# Side-chain replacements in a minibinder against methylpurine-DNA glycosylase

The target was methylpurine-DNA glycosylase from Lacticaseibacillus.

Target sequence: MSQINMLDAIGDKMDALDFDGDLSLNWDKDAHVIELEITMTVQSESGIEVEDQSGETVDNGPVEYQDAILFYDETRLHGEDYADDYLAVFGFNGKKGIDKATVDALFIYLQDFLDDSESDLMDFVDGTSDDDTFVLNFDDAAFERILAEQPEEDNRVFLPYPKY

Starting binder: MSEVRRKVYGRIFFNPDGTPKTFKEVREFMLENFEAILEYVKENAEPDEKEQLLIEVRLIARIVERNSRNGFPGLSQ

The predicted pose of the binder on its target:
Amino acid sequence: MSQINMLDAIGDKMDALDFDGDLSLNWDKDAHVIELEITMTVQSESGIEVEDQSGETVDNGPVEYQDAILFYDETRLHGEDYADDYLAVFGFNGKKGIDKATVDALFIYLQDFLDDSESDLMDFVDGTSDDDTFVLNFDDAAFERILAEQPEEDNRVFLPYPKY
Amino acid sequence: MSEVRRKVYGRIFFNPDGTPKTFKEVREFMLENFEAILEYVKENAEPDEKEQLLIEVRLIARIVERNSRNGFPGLSQ
């Protein structure tokens, strides 16, 4: 009765992060996927044109960057095929849900990652970065190290998929 | 690859002459045809791939819309 599901557990962790941007959780019931959407907005004052993929430009004003983490039902989709379209992808068992250790490790990783990512985006829009494109990179090795540090019993504690 | 899957992906990502669509063309195609693609899959896909292909079409639509907002700041080309 008081068992928290994966959507609510991820939402609680998301709300506890110290992050100035926007995080949102999207549950597509028909697709059996949950997306953690990350939006960073920084103010461009450098006069350097920033162009989105629709061809719109900003040279003074807010610059927005969006990315997402995919949680997919392994019984319905091979989510690894979409790894290049997401910051990271995590499979869950459609009945059991996702293990607690993975969720805990993810949000430990994300706290510093998001802080660094905001700083990197600011450097990019103000012209102090040498890069001519901006993309976030999820460090799988760092995540796996954090995951390995979680209590071993948490690998066997599952946060169930939400009922609908 | 099944014929339905090949046709769906071909229409989403390629022009009739076989050249790849640009990102803008893919986005416009998805905005105009999303529901029609879902109905085509519902009516034509084999039972063992129908649900997965419906999921894939929905993910593609979300990926395309999210990526339409991302910028690539840099010097004028």

All structures and binding effects described here were computed, not measured.

## Helix 3 and the C-terminal loop

The first variant, I55R+N70I, was predicted to improve binding and became the incumbent. In the binder's loop, N70 had touched target Y65 and hydrogen-bonded to the Q66 backbone. In a shifted pose, I70 lay against target V50, Y65 and F124, a hydrophobic patch plausibly better suited to isoleucine, and paired its backbone with F134. On helix 3, R55 kept the contacts with target A31, R76 and L77 and added a hydrogen bond to the R76 backbone, despite their like charges. Neither replacement could be credited alone.

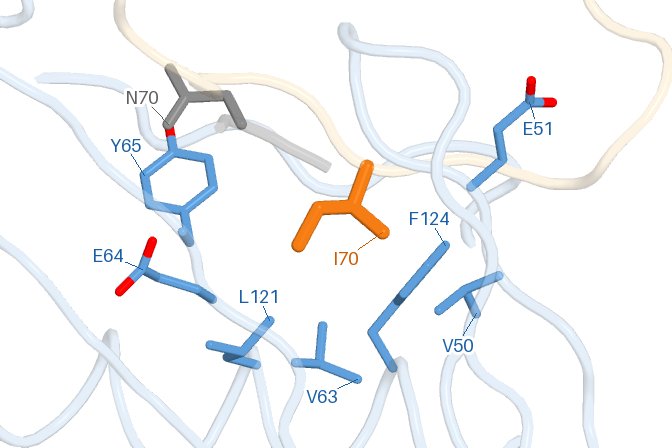
N70I near target V50, Y65 and F124, with the old binder laid onto the new pose, the old side chain gray, the new one orange and target residues blue. These views use one predicted model apiece and draw its polar contacts as dashes; the text goes by what most predictions agree on, which may be fewer bonds.

R58A+R69S was strongly disfavored by the calculation. R58 on helix 3 had formed a salt bridge with target D30, while R69 in the loop had touched Q53. The variant could not be placed reliably on the target, so the loss of positive charge facing an acidic surface was only a possible explanation.

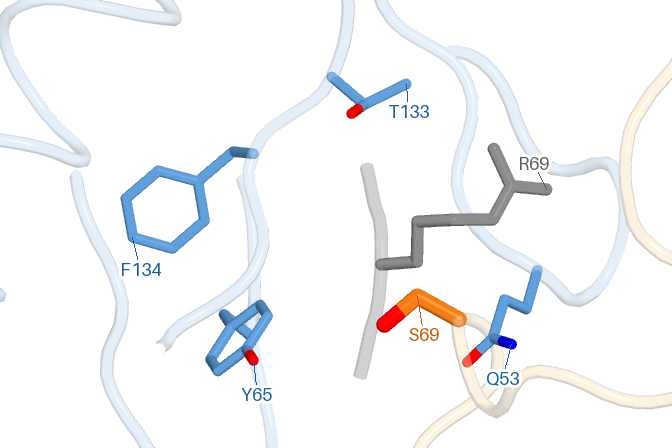
R69S near target Q53, Y65, T133 and F134, with the variant laid onto the earlier pose.

With R69S+F72M, predicted affinity fell. S69 still touched target Q53 but lost the backbone hydrogen bond. M72 kept the phenylalanine's contacts with target I48, F124 and D132 and gained backbone pairing with D132, but no longer reached V50. Since this variant shared R69S with the previous one and fared less badly, R58A looked like a contributor to that larger drop.

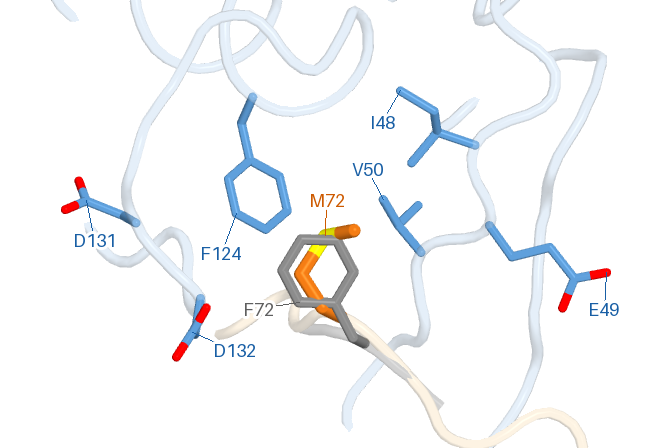
F72M beside target I48, V50, F124 and D132.

R58I+I63L was expected to be a much weaker binder. I58 traded the salt bridge to target D30 for contact with A31. Further along helix 3, I63 had rested against target Y82, D85 and Y86, whereas L63 touched only D85. Leucine is as hydrophobic as isoleucine, so the loss of both tyrosines suggested that shape mattered here.

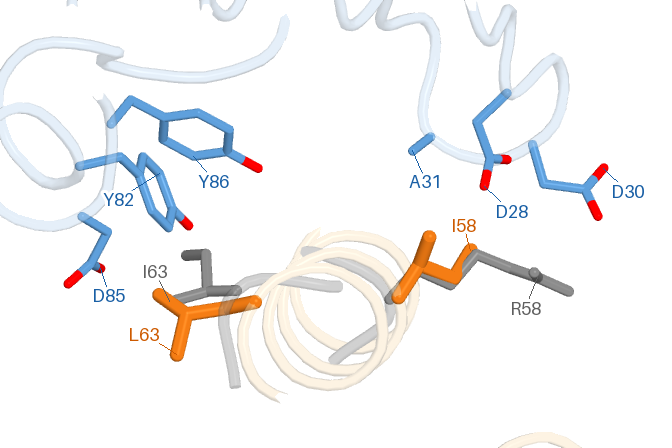
R58I+I63L with target D28, D30, A31, Y82, D85 and Y86.

Predicted affinity also dropped sharply for N67S+P73G. S67 kept its backbone pairing with target Q66, but hydrogen-bonded to the Q53 backbone in place of S54. P73 had lain along target E49, V50 and E51, and glycine only grazed the glutamates. Replacing a rigid ring with glycine may have both removed packing and loosened the loop.

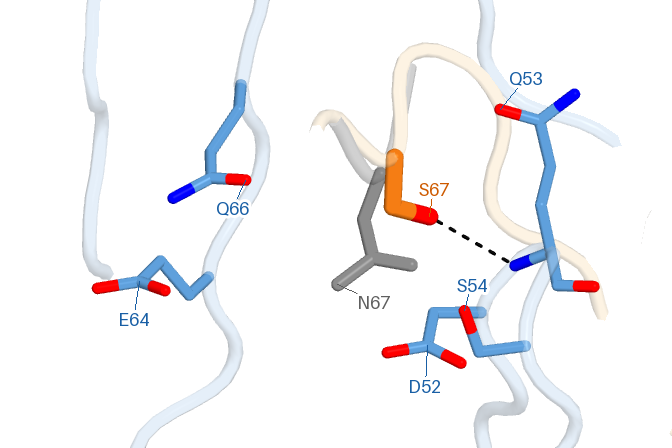
N67S among target D52, Q53, S54 and Q66.

## Helix 2 near target Q53 and S54

F23G+R27S was predicted to impair binding severely. F23 had leaned on target Q53 and R27 had brushed S54, and neither new residue held a lasting contact. That was little interface to lose for so large an effect, so glycine may also have destabilized helix 2.

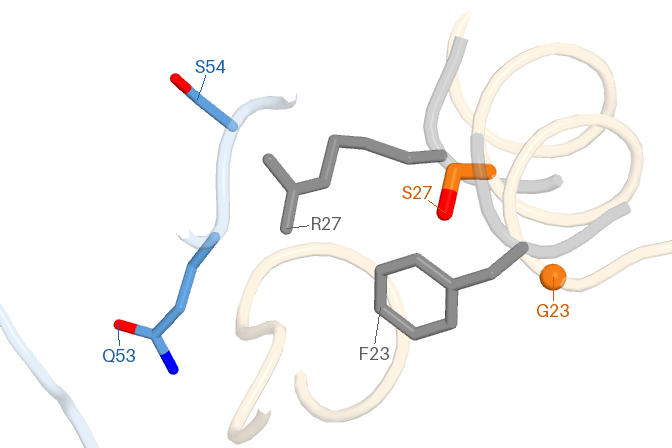
F23G+R27S opposite target Q53 and S54.

## The loop and helix 3 along the target's strands

R62L+G71L was favored by the calculation and became the incumbent. L62 gave up the arginine's salt bridges to target E35 and E37 and sat against D28 and E35, while binder R58 gained a salt bridge to D28. G71 had offered only backbone pairing with target E51. L71 reached V50, D52, Y65, F124 and F134 and paired with the F134 backbone.

The loop had effectively changed register: L71 took over the hydrophobic patch, and binder I70 moved to target Q53, T133 and V135. Burying leucine was a plausible source of the gain, although the replacements were not tested separately.

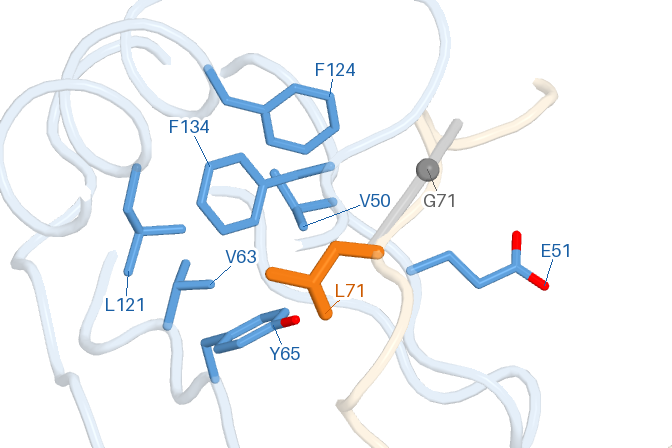
G71L among target V50, Y65, L121, F124 and F134.

F72T+G74S left predicted affinity essentially unchanged, and the incumbent stayed. T72 lost the ring's packing against target E51, D52 and Q53 but kept T133 and the backbone pairing with E51. S74 preserved the pairing with target E49 and added some packing there. Backbone hydrogen bonds may have mattered more than side chains at these positions, unless opposing effects cancelled.

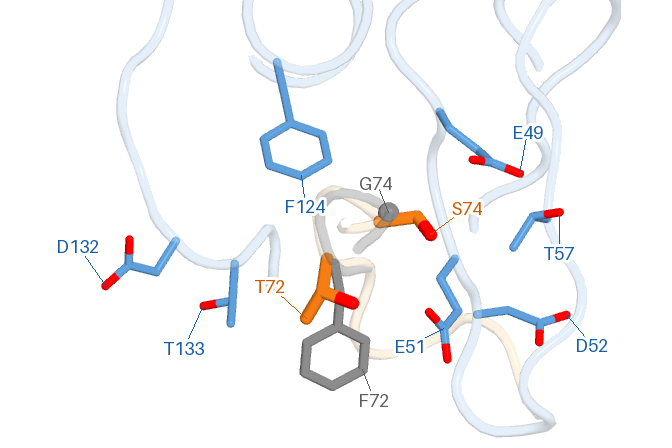
F72T+G74S near target E49, E51, D52 and T133.

The calculation heavily disfavored L59K+I70M. L59 on helix 3 had contacted target L70 and Y82, and binder I70 had touched target Q53, T133 and V135. No dependable binding geometry emerged. A charged lysine would be expected to suit those nonpolar neighbors poorly, but the methionine could also have contributed.

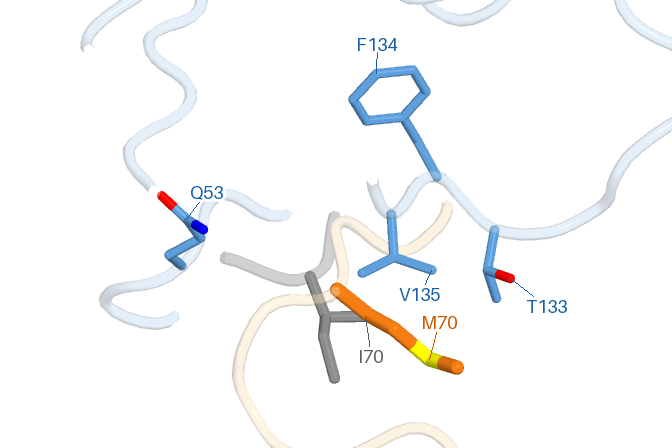
I70M near target Q53, T133, F134 and V135.

R69N+I70V brought a steep fall in predicted affinity. In the incumbent, R69 formed a salt bridge with target D67 and hydrogen-bonded to the backbone of D84, D85 and Y86. The shorter, neutral asparagine lost those interactions, retaining contact with D67 and a backbone hydrogen bond to Y65. V70 kept target Q53 but lost T133 and V135. Both side chains seemed too short for their sites.

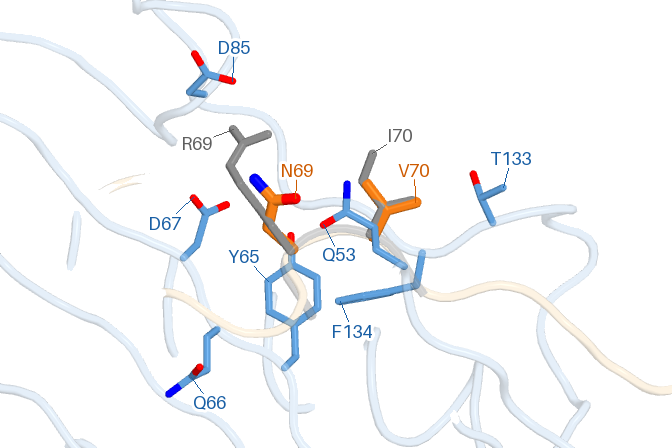
R69N+I70V with target Q53, Y65, D67, D85 and T133.

I63H+S68R was expected to be a far weaker binder, and its placement on the target was uncertain. Histidine put a polar ring where I63 had met target Y82, D85 and Y86. Arginine replaced a small serine that hydrogen-bonded to the backbone of target E64 and Q66. Either could have disturbed a close fit.

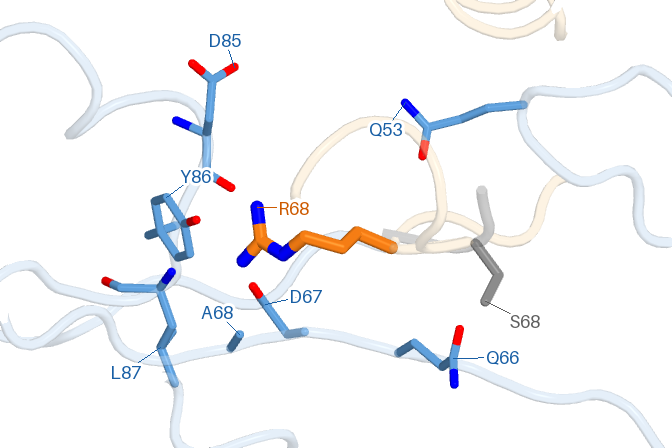
S68R near target Q66, D67, D85 and Y86, with the variant laid onto the earlier pose.

L59F+S68Y was likewise predicted to impair binding greatly, again without a trustworthy model of the complex. Aromatic rings replaced the leucine beside target L70 and Y82 and the serine beside E64 and Q66. Crowding was a reasonable guess at binder position 68, where both larger residues had fared badly, though each came with another replacement.

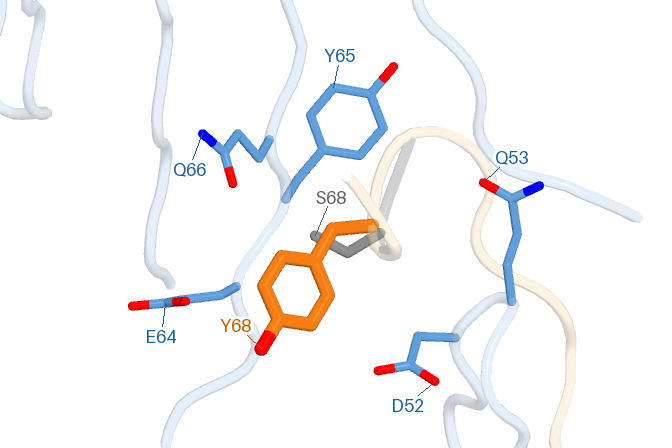
S68Y near target D52, Q53, E64, Y65 and Q66.

I70N+L71G restored the starting residues at both positions, and predicted affinity plunged. Neither kept a persistent target contact. Gone were the isoleucine's contacts with target Q53, T133 and V135 and the leucine's hold on the patch around V50, Y65 and F124. This supported the idea that the hydrophobic pair anchored the loop.

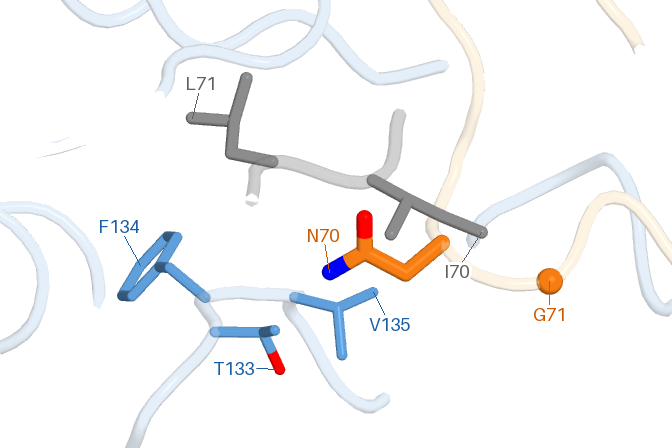
I70N+L71G near target T133, F134 and V135, with the old binder laid onto the new pose.

## Helices 2 and 3 at the edges of the site

F23E+R58A was strongly disfavored by the calculation. E23 lost the contact with target Q53 and brought negative charge toward an acidic protein. A58 touched target D30 and A31 but could not replace the salt bridges to D28 and D30. Every variant lacking R58 had fallen a long way, consistent with a need for its charge, though none changed it alone.

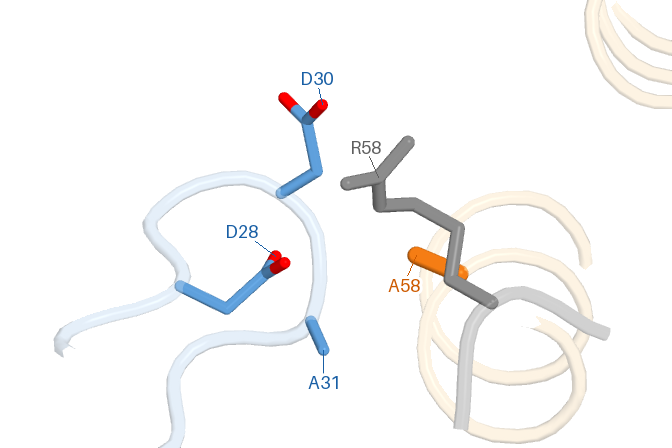
R58A beside target D28, D30 and A31.

For F23N+R55K, predicted affinity fell markedly. N23 made only glancing contact with target Q53. K55 stayed against target A31 and R76 and touched L77, but hydrogen-bonded to the backbone of D30 instead of R76. Binder R58 also lost its salt bridge to target D28. These modest changes did not fully explain the drop, although removing F23 had again accompanied a large loss.

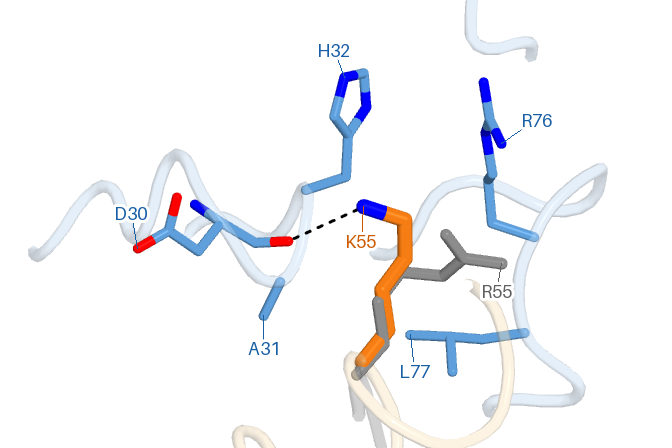
R55K among target D30, A31, R76 and L77.

## Helix 3 and the loop near target F124

A61L+P73I was expected to be a stronger binder and became the incumbent. P73 had touched only target D132. I73 extended to I48 and F124 and paired its backbone with D132, something that fits isoleucine's free amide hydrogen, which proline lacks. Position 61 on helix 3 had no sustained target contact before or after. The contacts therefore pointed to I73, though L61 could have helped within the binder.

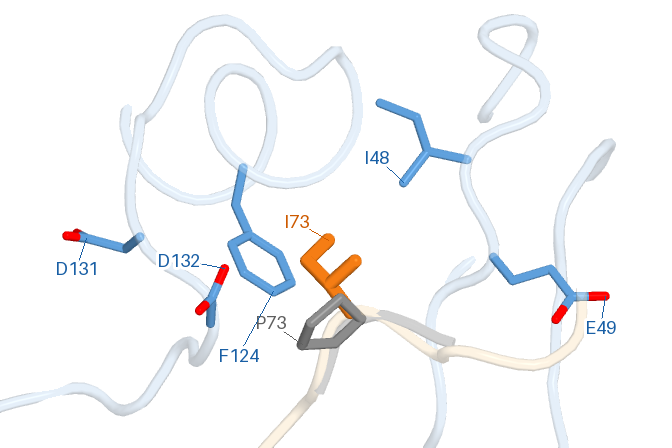
P73I beside target I48, F124 and D132.

L62R+L71G, another return to starting residues, was predicted to impair binding substantially. R62 recovered its salt bridges to target E35 and E37. G71, however, gave up V50, D52, Y65 and F124 and switched its backbone pairing from F134 back to E51. The restored salt bridges apparently could not make up for the missing leucine.

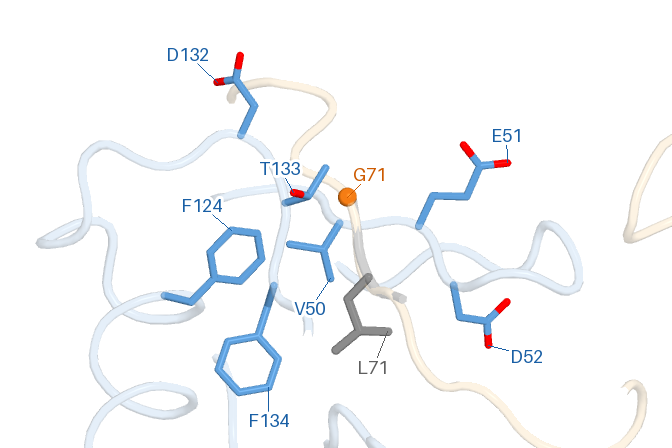
L71G near target V50, E51, F124 and F134.

## What the target wants from a binder

The best design carried I55R+A61L+R62L+N70I+G71L+P73I. It was predicted to bind far more strongly than the starting binder, with a confidently modelled interface.

Final binder: MSEVRRKVYGRIFFNPDGTPKTFKEVREFMLENFEAILEYVKENAEPDEKEQLLREVRLILLIVERNSRILFIGLSQ

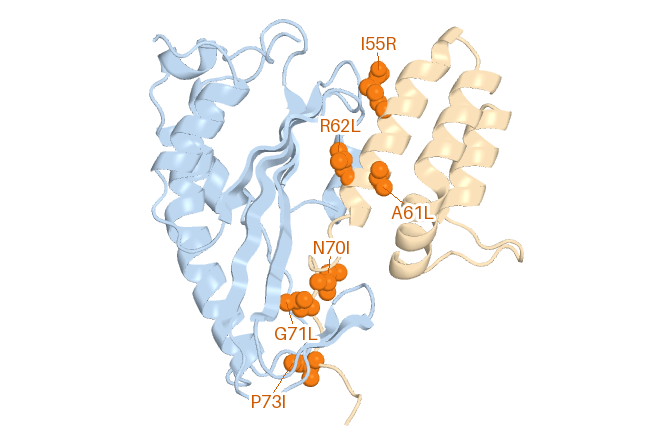
The final complex, with the target pale blue, the binder pale orange and side chains that differ from the start as orange spheres.

The predictions favored a loop that combined backbone pairing with aliphatic side chains: L71 against target V50, Y65 and F124, I73 against I48 and F124, and I70 against Q53 and V135. Binder positions 72 and 74 tolerated small polar residues that kept the pairing with target E51 and E49.

Around that anchor, the calculation preferred arginine at binder position 58, by target D28 and D30, and at 69, by D67 and the backbone of D84 to Y86. It also favored keeping L59 and I63 against target Y82, a small serine at 68, F23 against target Q53, and R55 at the R76 backbone. Binder R66 bridged to target E35 and E37 but was never varied, while salt bridges from position 62 appeared dispensable.

The predictions argued against glycine at binder positions 71 or 73, bulk at 68, charge or an aromatic ring at 59, and removing F23, R58 or R69. Because every replacement came paired with another, these preferences remained inferences about individual positions.